The target is a DUF1127 domain-containing protein from Rhodobacterales, possibly just one domain of it.

Target sequence: MAYANITEHLGHGLTARIRTALDAYKAARTQRAEYRRTVDELSNLSDRELTDLGLGRYDIPEVARRHVYGH

Starting antibody Fv, numbered sequentially along each chain: VH: QVQLQESGPGLVKPSETLSLTCSVSGASISGRNLIWIRQPAGKGLEWIGRFGRFDVIRYNPSLRSRVTMSVDTSKNQFSLKLTSVTAADTAVYYCARNEKEYDSSSGLGYWGQGTLVTVSS VL: DIQMTQSPATLSASVGDRVSITCRASQSISDYLAWYQQKPGKAPKLLIYKASTLQSGVPSRFSGSGSGSEFTLTISSLQPDDFAIYYCQQSYGGRYTFGQGTKVEIK

Structure prediction before any mutation:
């Protein structure tokens, strides 16, 4: 049936694109949540605890970024 | 009982890369500072580098351009690479970890037995 | 870079003596100071951390004192087993520096 074939092709291609976009959004959202949690954890450390890590408070954003995103 | 053991080639040619692995048994390497130290014959201890919490690495500034540390938690191992070696890099190499979880003030309570690496033609 | 200077380089004493080893840092390191004992052919053994906290299993004749930039390891009554080389080590800022060592010899 021509309508069934057209609908099946459009639905398959569109469904795959939507699924890919949702997976990318969920991955990005997960990484942002992990980044915020890491910054919060580091920010709640005392000055002594940060010194133990070899960090100052100005280092926190960069360390959290490297920890979560690998760069 | 926690045990650390260094392994790798005992002889390295000048200009090549020294590679060592520390294997840990009896406890996970997760949650501890992981340290490499060396000692030339008849001389004092020299810190090489530390791998710590949040993957923060610190190196001895005199070695920083030549040293890389890495961690493999799945094998419970951590490793050292030192590039462009010379006779001055001949030493006993130790791996160590902190006594307490991510607390550099707790000192190095666990050491490997040490492995001699000789740099010679 | 923090320099650690130990004195004396060599210390000769008799069994039963009270001996002290001094370690000075080139800047304040708070209490980020540990002491190690090393015997020939063996890895160093942790004695004291946080300047004055005795490591588990270390005899109570060992004690540490000091803060900031000057630290002392004391052995209250030297025993034959204490014949070794001693190192101080700072760990401030996640960096490590060892003193050059003090050899304790039995007279």
């Amino acid at each position: 049936m021509a309508y069934a074939n057209i609908t099946e092709h459009l639905g398959h291609g569109l469904t795959a694109r939507i699924r890919t976009a949702l997976d990318a959004y969920k991955a990005a959202r997960t990484q942002r949540a992990e980044y915020r949690r890491t910054v919060d954890e580091l920010s709640n450390l005392s000055d002594r605890e940060l010194t133990d890590l070899g960090l100052g408070r100005y280092d926190i954003p960069e360390v959290a970024r490297r920890h979560v995103y690998g760069h | 009982q926690v045990q650390l053991q260094e392994s790798g080639p005992g002889l390295v040619k000048p200009s090549e890369t020294l590679s060592l692995t520390c294997s840990v048994s009896g406890a996970s390497i997760s949650g501890r500072n992981l340290i490499w130290i060396r000692q030339p014959a008849g001389k004092g201890l020299e810190w090489i580098g530390r791998f710590g919490r949040f993957d923060v690495i610190r190196y001895n500034p005199s070695l920083r351009s030549r040293v890389t540390m890495s961690v493999d938690t799945s094998k419970n191992q951590f490793s050292l690479k030192l590039t462009s070696v010379t006779a001055a890099d001949t030493a006993v190499y130790y791996c160590a970890r902190n006594e307490k979880e991510y607390d550099s003030s707790s000192g190095l309570g666990y050491w490997g037995q040490g492995t001699l690496v000789t740099v010679s033609s | 870079d923090i320099q650690m200077t130990q004195s004396p380089a060599t210390l000769s004493a008799s069994v039963g003596d009270r001996v002290s080893i001094t370690c000075r840092a080139s800047q304040s390191i708070s209490d980020y100071l540990a002491w190690y004992q090393q015997k020939p052919g063996k890895a160093p053994k942790l004695l004291i951390y946080k300047a004055s906290t005795l490591q588990s299993g270390v005899p109570s004749r060992f004690s540490g004192s000091g803060s900031g930039s000057e630290f002392t390891l004391t052995i209250s009554s030297l025993q034959p087993d204490d014949f070794a080389i001693y190192y101080c080590q700072q760990s401030y800022g996640g960096r490590y520096t060892f003193g050059q060592g003090t050899k304790v010899e039995i007279k």

Every structure and effect on binding here comes from prediction and is presumably a reasonable guess, but none is measured.

VH Phe54 packs against target Thr38, Glu41, Leu42 and His67, while VH Asp103 sits near the like-charged target Asp52. If we make VH p.Phe54Arg and VH p.Asp103Arg, do we lose affinity?

Result: Yes, predicted affinity falls, and no reliable pose emerges. Losing the aromatic ring may cost more than relieving the charge repulsion gains, though the two effects cannot be separated.

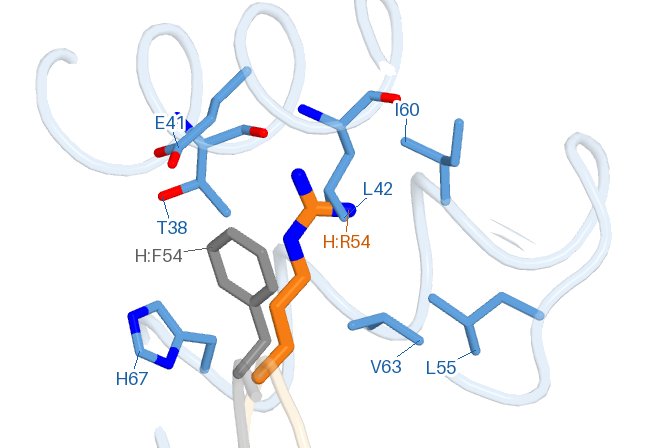
VH p.Phe54Arg overlaid on the earlier pose near target Thr38, Glu41, Leu42 and His67, with the old side chain gray, the new one orange and the target blue. Throughout, dashed lines are the polar contacts of just the one model drawn; a bond that most other predictions lack is treated as absent in the text.

VH Asp55 hydrogen-bonds to target His67. VL Tyr32 packs on and hydrogen-bonds to target Arg48 and Asp52. Would VH p.Asp55Asn with VL p.Tyr32Gln hurt the binder's grip?

Result: Yes, it is expected to weaken binding, and the placement is uncertain. Both amides can hydrogen-bond, but asparagine lacks the charge that may suit His67, and glutamine has no ring to pack with.

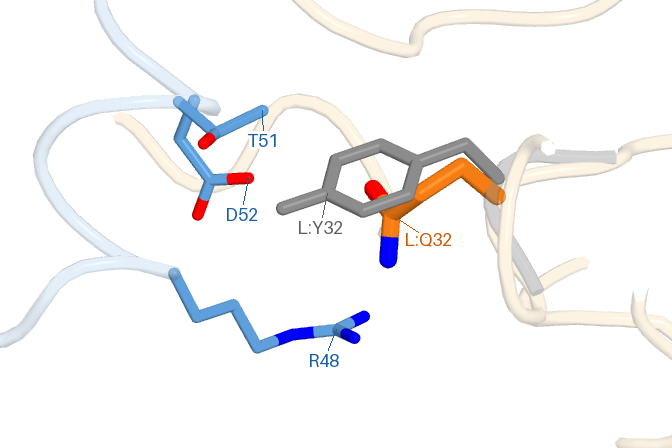
VL p.Tyr32Gln overlaid on the earlier pose beside target Arg48, Thr51 and Asp52.

VH Arg53 forms a salt bridge with target Glu41 and packs on target Leu53, and VL Tyr92 rests on target Thr51. Gain, loss or no change from VH p.Arg53Trp with VL p.Tyr92Phe?

Result: A predicted loss, without a dependable pose. Tryptophan cannot keep the salt bridge, a plausible cause, although the missing VL hydroxyl may also matter.

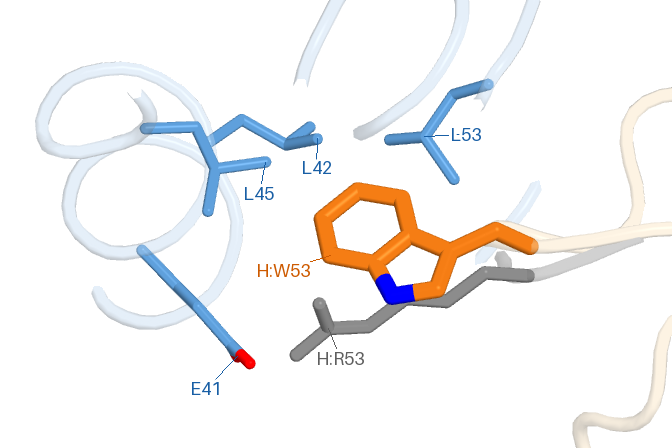
VH p.Arg53Trp overlaid on the earlier pose near target Glu41 and Leu53.

VH Phe54 lies against the target's helices, and VL Gly94 only grazes target Thr51, Asp52 and Gly54. If we make VH p.Phe54Tyr and VL p.Gly94His, do we lose affinity?

Result: No, predicted affinity stays about level, and neither replacement is carried forward. VH Tyr54 packs on target Thr38, Leu42, Leu53 and His67 and hydrogen-bonds to Glu41. VL His94 packs on target Thr51, Gly54 and Leu55, bonding to the Leu55 backbone.

Elsewhere, VH Arg58 gains a salt bridge to target Asp59, and the VL Tyr92 backbone bonds to target Arg48. VH Asp103 no longer crowds target Asp52, but VH Arg53 loses its salt bridge and VH Ser104 its hydrogen bond. These changes may roughly cancel.

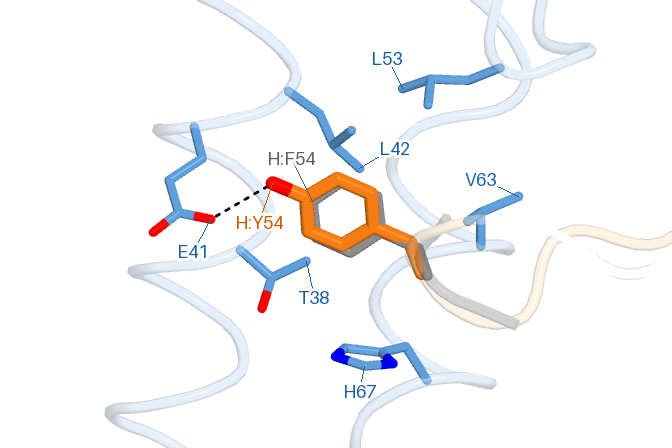
VH p.Phe54Tyr among target Thr38, Glu41, Leu42, Leu53 and His67.

VH Phe54 has no polar group to offer neighboring target Glu41, whereas VL Tyr32 both packs on and hydrogen-bonds to target Arg48 and Asp52. Would VH p.Phe54Tyr with VL p.Tyr32Phe hurt the binder's grip?

Result: No, it is predicted to improve it, and this becomes the working design. VH Tyr54 again adds a hydrogen bond to target Glu41 while packing on the helices. VL Phe32 gives up hydrogen bonding but still packs on target Arg48 and Asp52, suggesting that the ring is what counts there. Neither replacement is tested alone, so the credit is shared.

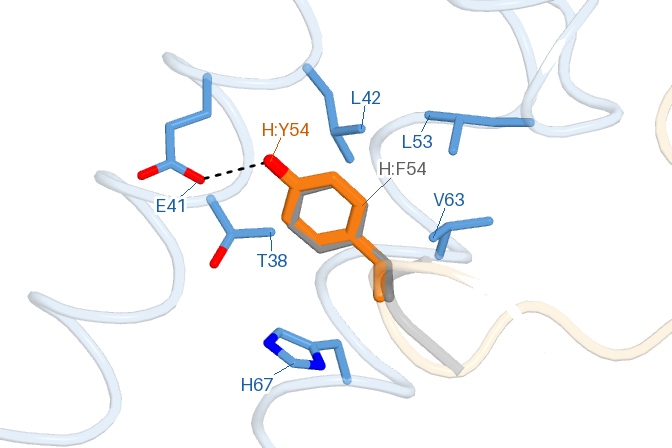
VH p.Phe54Tyr with target Thr38, Glu41, Leu42, Leu53 and His67 around it.

VH Asp55 bonds to target His67, and the backbone of VH Ser105 bonds to target Asp52. Gain, loss or no change from VH p.Asp55Val with VH p.Ser105Gly?

Result: A large predicted loss, with no trustworthy pose. Valine's side chain cannot hydrogen-bond, and glycine may loosen CDR-H3 even though it retains the backbone atoms.

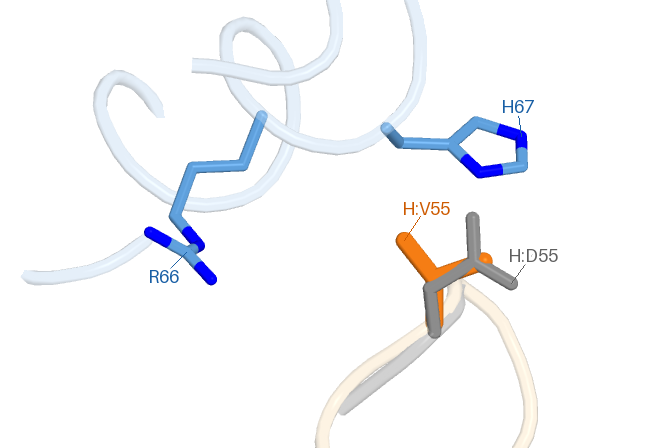
VH p.Asp55Val overlaid on the earlier pose beside target Arg66 and His67.

VH Tyr54 packs on the helices and bonds to target Glu41, next to the link between VH Asp55 and target His67. If we make VH p.Tyr54Phe and VH p.Asp55Gly, do we lose affinity?

Result: Yes, computed affinity drops, and the binder cannot be placed with confidence. Both replacements remove hydrogen-bonding groups, which probably leaves CDR-H2 less firmly anchored.

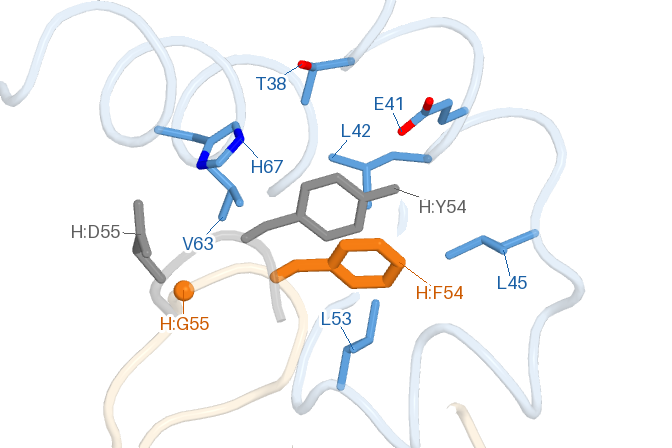
VH p.Tyr54Phe and VH p.Asp55Gly overlaid on the earlier pose near target Glu41, Leu42 and His67.

VH Ser105 contacts target Asp52 through its backbone, and VL Ser30 just brushes target Arg48. Would VH p.Ser105Gly with VL p.Ser30Arg hurt the binder's grip?

Result: Yes, modelled binding weakens sharply, leaving the pose unresolved. The new arginine could repel target Arg48. However, both variants with VH Gly105 fare badly, so the missing serine is equally suspect.

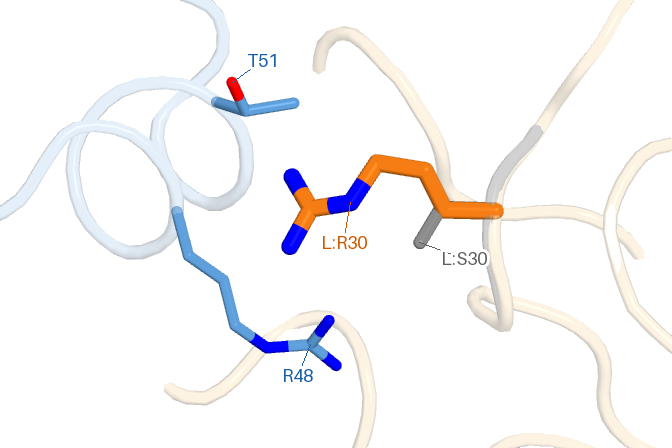
VL p.Ser30Arg overlaid on the earlier pose near target Arg48 and Thr51.

VH Asp55 pairs with target His67, and VH Ser104 now bonds to target Asp52 through both backbone and side chain. Gain, loss or no change from VH p.Asp55Leu with VH p.Ser104Arg?

Result: A steep predicted loss, and no convincing pose. Leucine offers His67 no polar partner. Arginine would complement Asp52 in charge but may be too bulky for so close an approach.

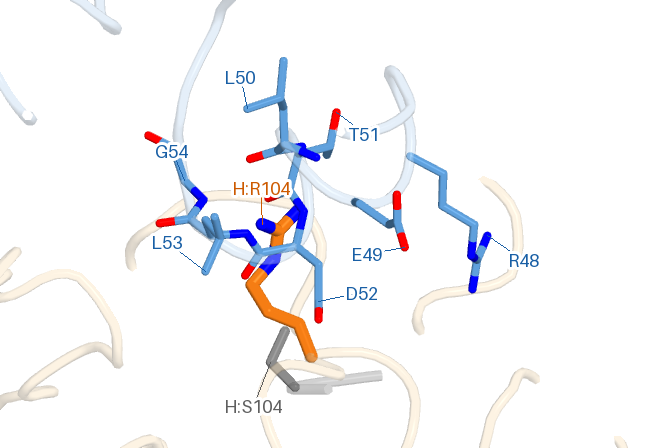
VH p.Ser104Arg overlaid on the earlier pose by target residues Arg48 through Gly54.

VL Tyr92 packs on target Thr51, and VL Gly93 bonds to that threonine backbone to backbone. If we make VL p.Tyr92Arg and VL p.Gly93Thr, do we lose affinity?

Result: Yes, predicted affinity falls a long way, and the docking is unreliable. Arginine removes a ring and adds positive charge near target Arg48, while branched threonine may disturb a CDR-L3 backbone shape that glycine allows.

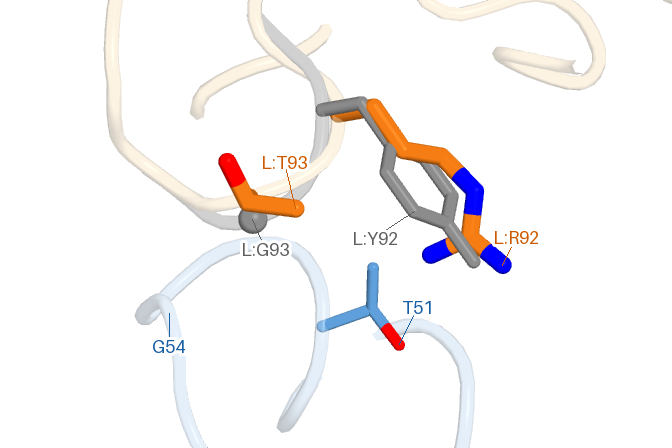
VL p.Tyr92Arg and VL p.Gly93Thr overlaid on the earlier pose near target Thr51 and Gly54.

VH Ser104 uses both its hydroxyl and its backbone to hold target Asp52. Would VH p.Ser104Gly alone hurt the binder's grip?

Result: No, binding is expected to improve, and the replacement joins the working design. VH Gly104 keeps a backbone bond to target Asp52, and VH Ser105 gains a hydrogen bond to target Arg48. Glycine may let the loop settle so that its neighbor is better placed.

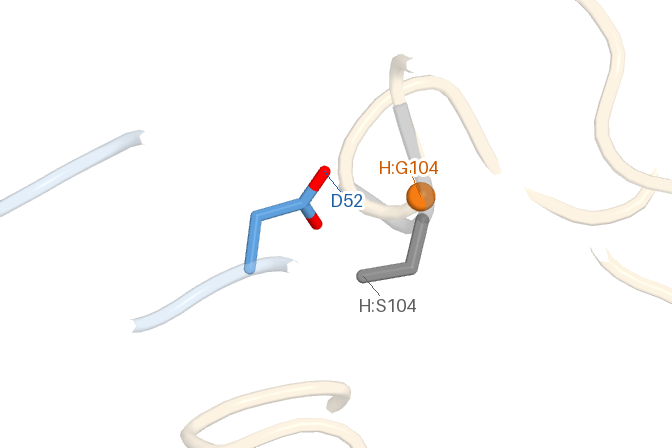
VH p.Ser104Gly beside target Asp52.

VH Arg58 hydrogen-bonds to the backbone of target Gly54, and VL Phe32 packs on target Arg48, Thr51 and Asp52. Gain, loss or no change from VH p.Arg58Thr with VL p.Phe32Tyr?

Result: A large computed loss, with the pose in doubt. Threonine is probably too short to reach the target's loop. The starting design accommodates VL Tyr32, which points toward the lost arginine without isolating it.

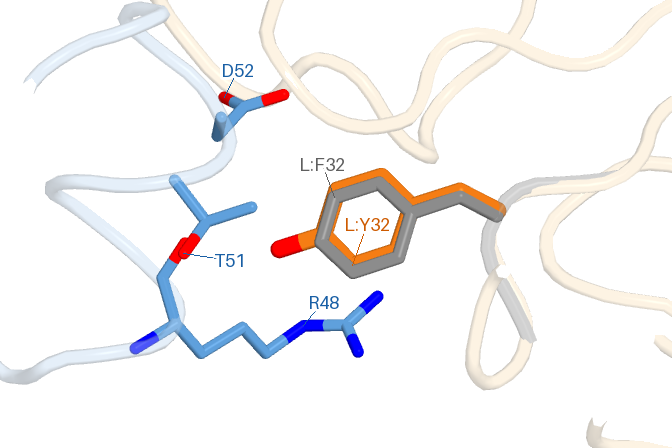
VL p.Phe32Tyr overlaid on the earlier pose against target Arg48, Thr51 and Asp52.

VH Val56 packs on Leu55 in the target's loop. If we make VH p.Val56Tyr, do we lose affinity?

Result: Yes, predicted affinity plunges, and no credible pose is found. This replacement stands alone, and the likely explanation is that a space suited to valine cannot take a large ring.

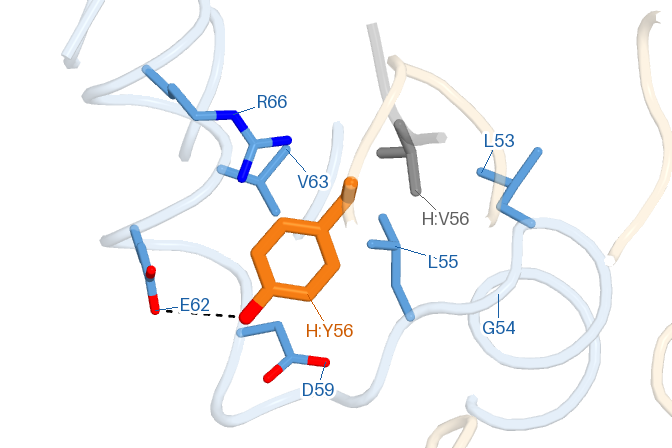
VH p.Val56Tyr near target Leu55, Asp59 and Val63.

VH Val56 and VH Arg58 hold adjacent target residues, Leu55 and Gly54. Would VH p.Val56Leu with VH p.Arg58Thr hurt the binder's grip?

Result: Yes, it is predicted to weaken binding greatly, and the pose shifts. VH Leu56 packs on target Leu53 instead, and VH Thr58 hardly reaches target Gly54. VH Arg50 loses its bond to the target Leu53 backbone, and VH Tyr54 its contacts with target Thr38 and Glu41. New links from VH Arg53 to target Asp52 and from the VH Glu101 backbone to target Arg48 apparently do not compensate. Extra bulk, shorter reach or both may dislodge CDR-H2.

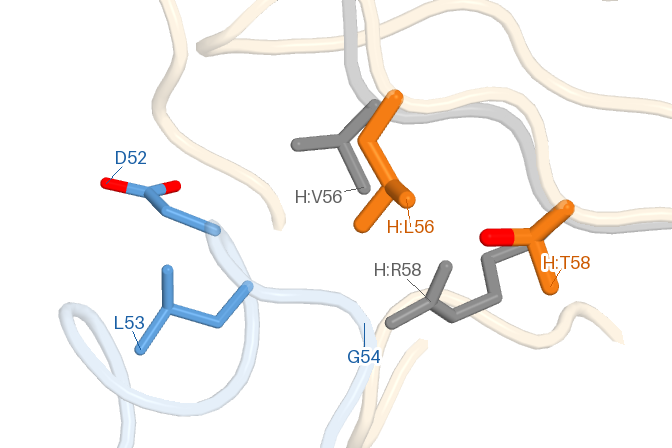
VH p.Val56Leu and VH p.Arg58Thr near target Asp52, Leu53 and Gly54, with the old binder overlaid on the new pose.

VL Asp31 forms a salt bridge with target Arg48, and VL Tyr92 covers target Thr51. Gain, loss or no change from VL p.Asp31Gln with VL p.Tyr92Thr?

Result: A heavy predicted loss, without a well-defined pose. Neutral glutamine forfeits the charge pair and threonine offers less packing surface, so either could be responsible.

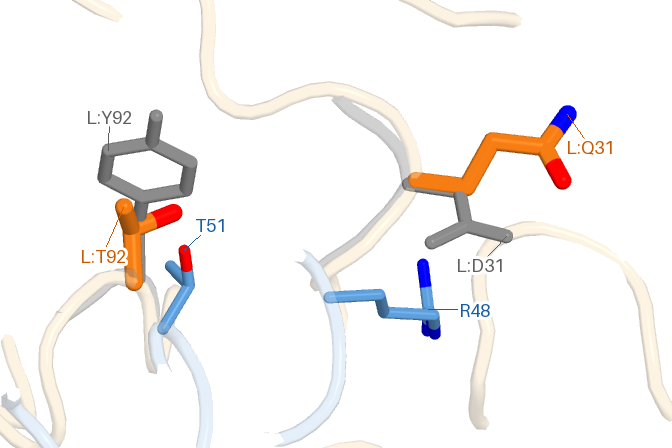
VL p.Asp31Gln and VL p.Tyr92Thr overlaid on the earlier pose near target Arg48 and Thr51.

VH Gly52 makes no consistent contact with the target, and VL Ser30 only skims target Arg48. If we make VH p.Gly52Ala and VL p.Ser30Asp, do we lose affinity?

Result: No, predicted affinity rises, and both enter the working design. VH Ala52 lightly touches target Leu53, VH Tyr54 stops packing on that leucine, and VL Asp30 has no stable contact. The contacts do not explain the gain. Alanine might stiffen CDR-H2, or aspartate might attract target Arg48 from a distance.

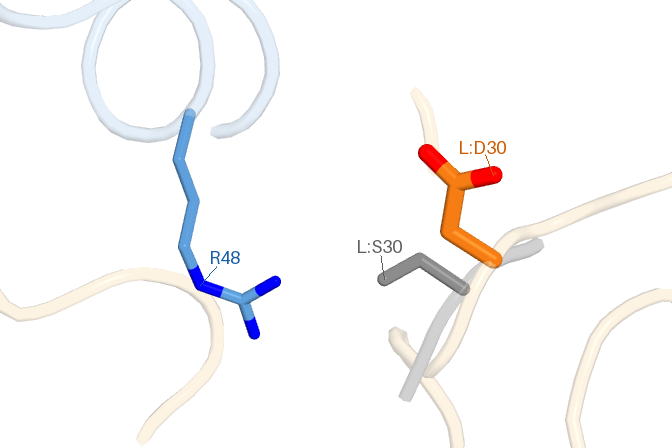
VL p.Ser30Asp near target Arg48.

VH Tyr102, in CDR-H3, has no lasting contact with the target. Would VH p.Tyr102Gly hurt the binder's grip?

Result: No, modelled binding holds about steady, and the working design keeps its tyrosine. VH Gly102 makes only glancing contact with target Asp52, so the ring seems to contribute little to the interface.

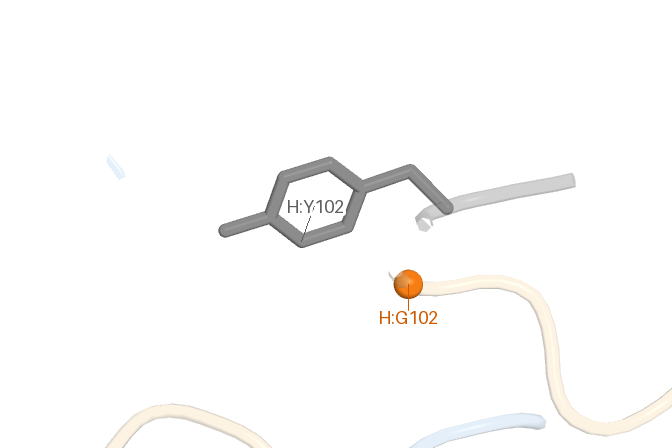
VH p.Tyr102Gly with the old binder overlaid on the new pose and no target residue close enough to be drawn.

VH Arg53 makes a salt bridge with target Glu41. Gain, loss or no change from VH p.Arg53Gly?

Result: A large predicted loss, and the binder finds no clear position. This single replacement shows that the arginine matters to the prediction, probably through its charge pair, though glycine may also make the loop too flexible.

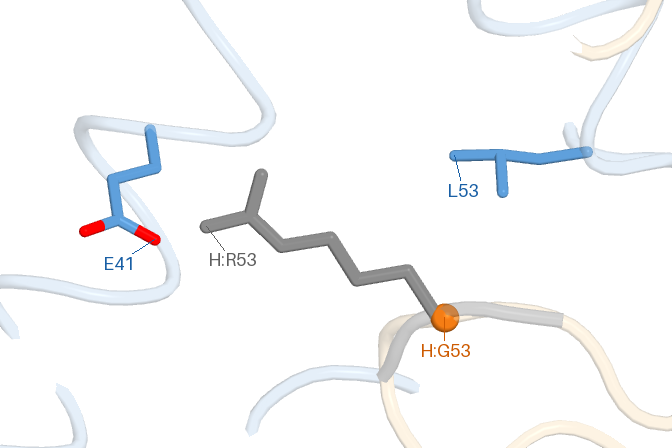
VH p.Arg53Gly overlaid on the earlier pose near target Glu41 and Leu53.

The best design carries VH p.Gly52Ala, p.Phe54Tyr and p.Ser104Gly, together with VL p.Ser30Asp and p.Tyr32Phe. It is predicted to bind far better than the starting design, with moderate confidence in the interface.

Its sequence: VH: QVQLQESGPGLVKPSETLSLTCSVSGASISGRNLIWIRQPAGKGLEWIGRFARYDVIRYNPSLRSRVTMSVDTSKNQFSLKLTSVTAADTAVYYCARNEKEYDGSSGLGYWGQGTLVTVSS VL: DIQMTQSPATLSASVGDRVSITCRASQSIDDFLAWYQQKPGKAPKLLIYKASTLQSGVPSRFSGSGSGSEFTLTISSLQPDDFAIYYCQQSYGGRYTFGQGTKVEIK

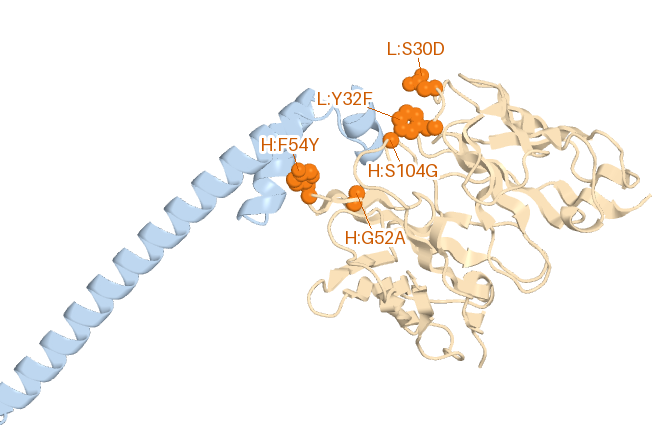
The whole final complex, with the target pale blue, the binder pale orange and the side chains that differ from the start as orange spheres.

Against this target, the predictions favor a CDR-H2 that combines charge pairing with snug packing. VH Arg53 pairs with target Glu41, VH Tyr54 bonds to that glutamate and packs on target Thr38, Leu42 and His67, and VH Asp55 bonds to His67. Compact VH Val56 fits target Leu55, while the long VH Arg50 and Arg58 reach the target backbone from Asp52 to Gly54.

Around target Arg48, Thr51 and Asp52, the predictions favor an acid at VL 31, aromatic rings at VL 32 and 92, and glycine at VL 93. In CDR-H3 they favor glycine at VH 104 beside a hydrogen-bonding serine at VH 105. VH Ala52 and VL Asp30 help as a pair, for unclear reasons.

The clearest things to avoid, each tested alone, are a large ring at VH 56 and stripping the side chain from VH 53. Paired replacements also caution against removing VH Asp55, Arg58 or Ser105, and against adding arginine near target Arg48 and Asp52, even where its charge looks complementary.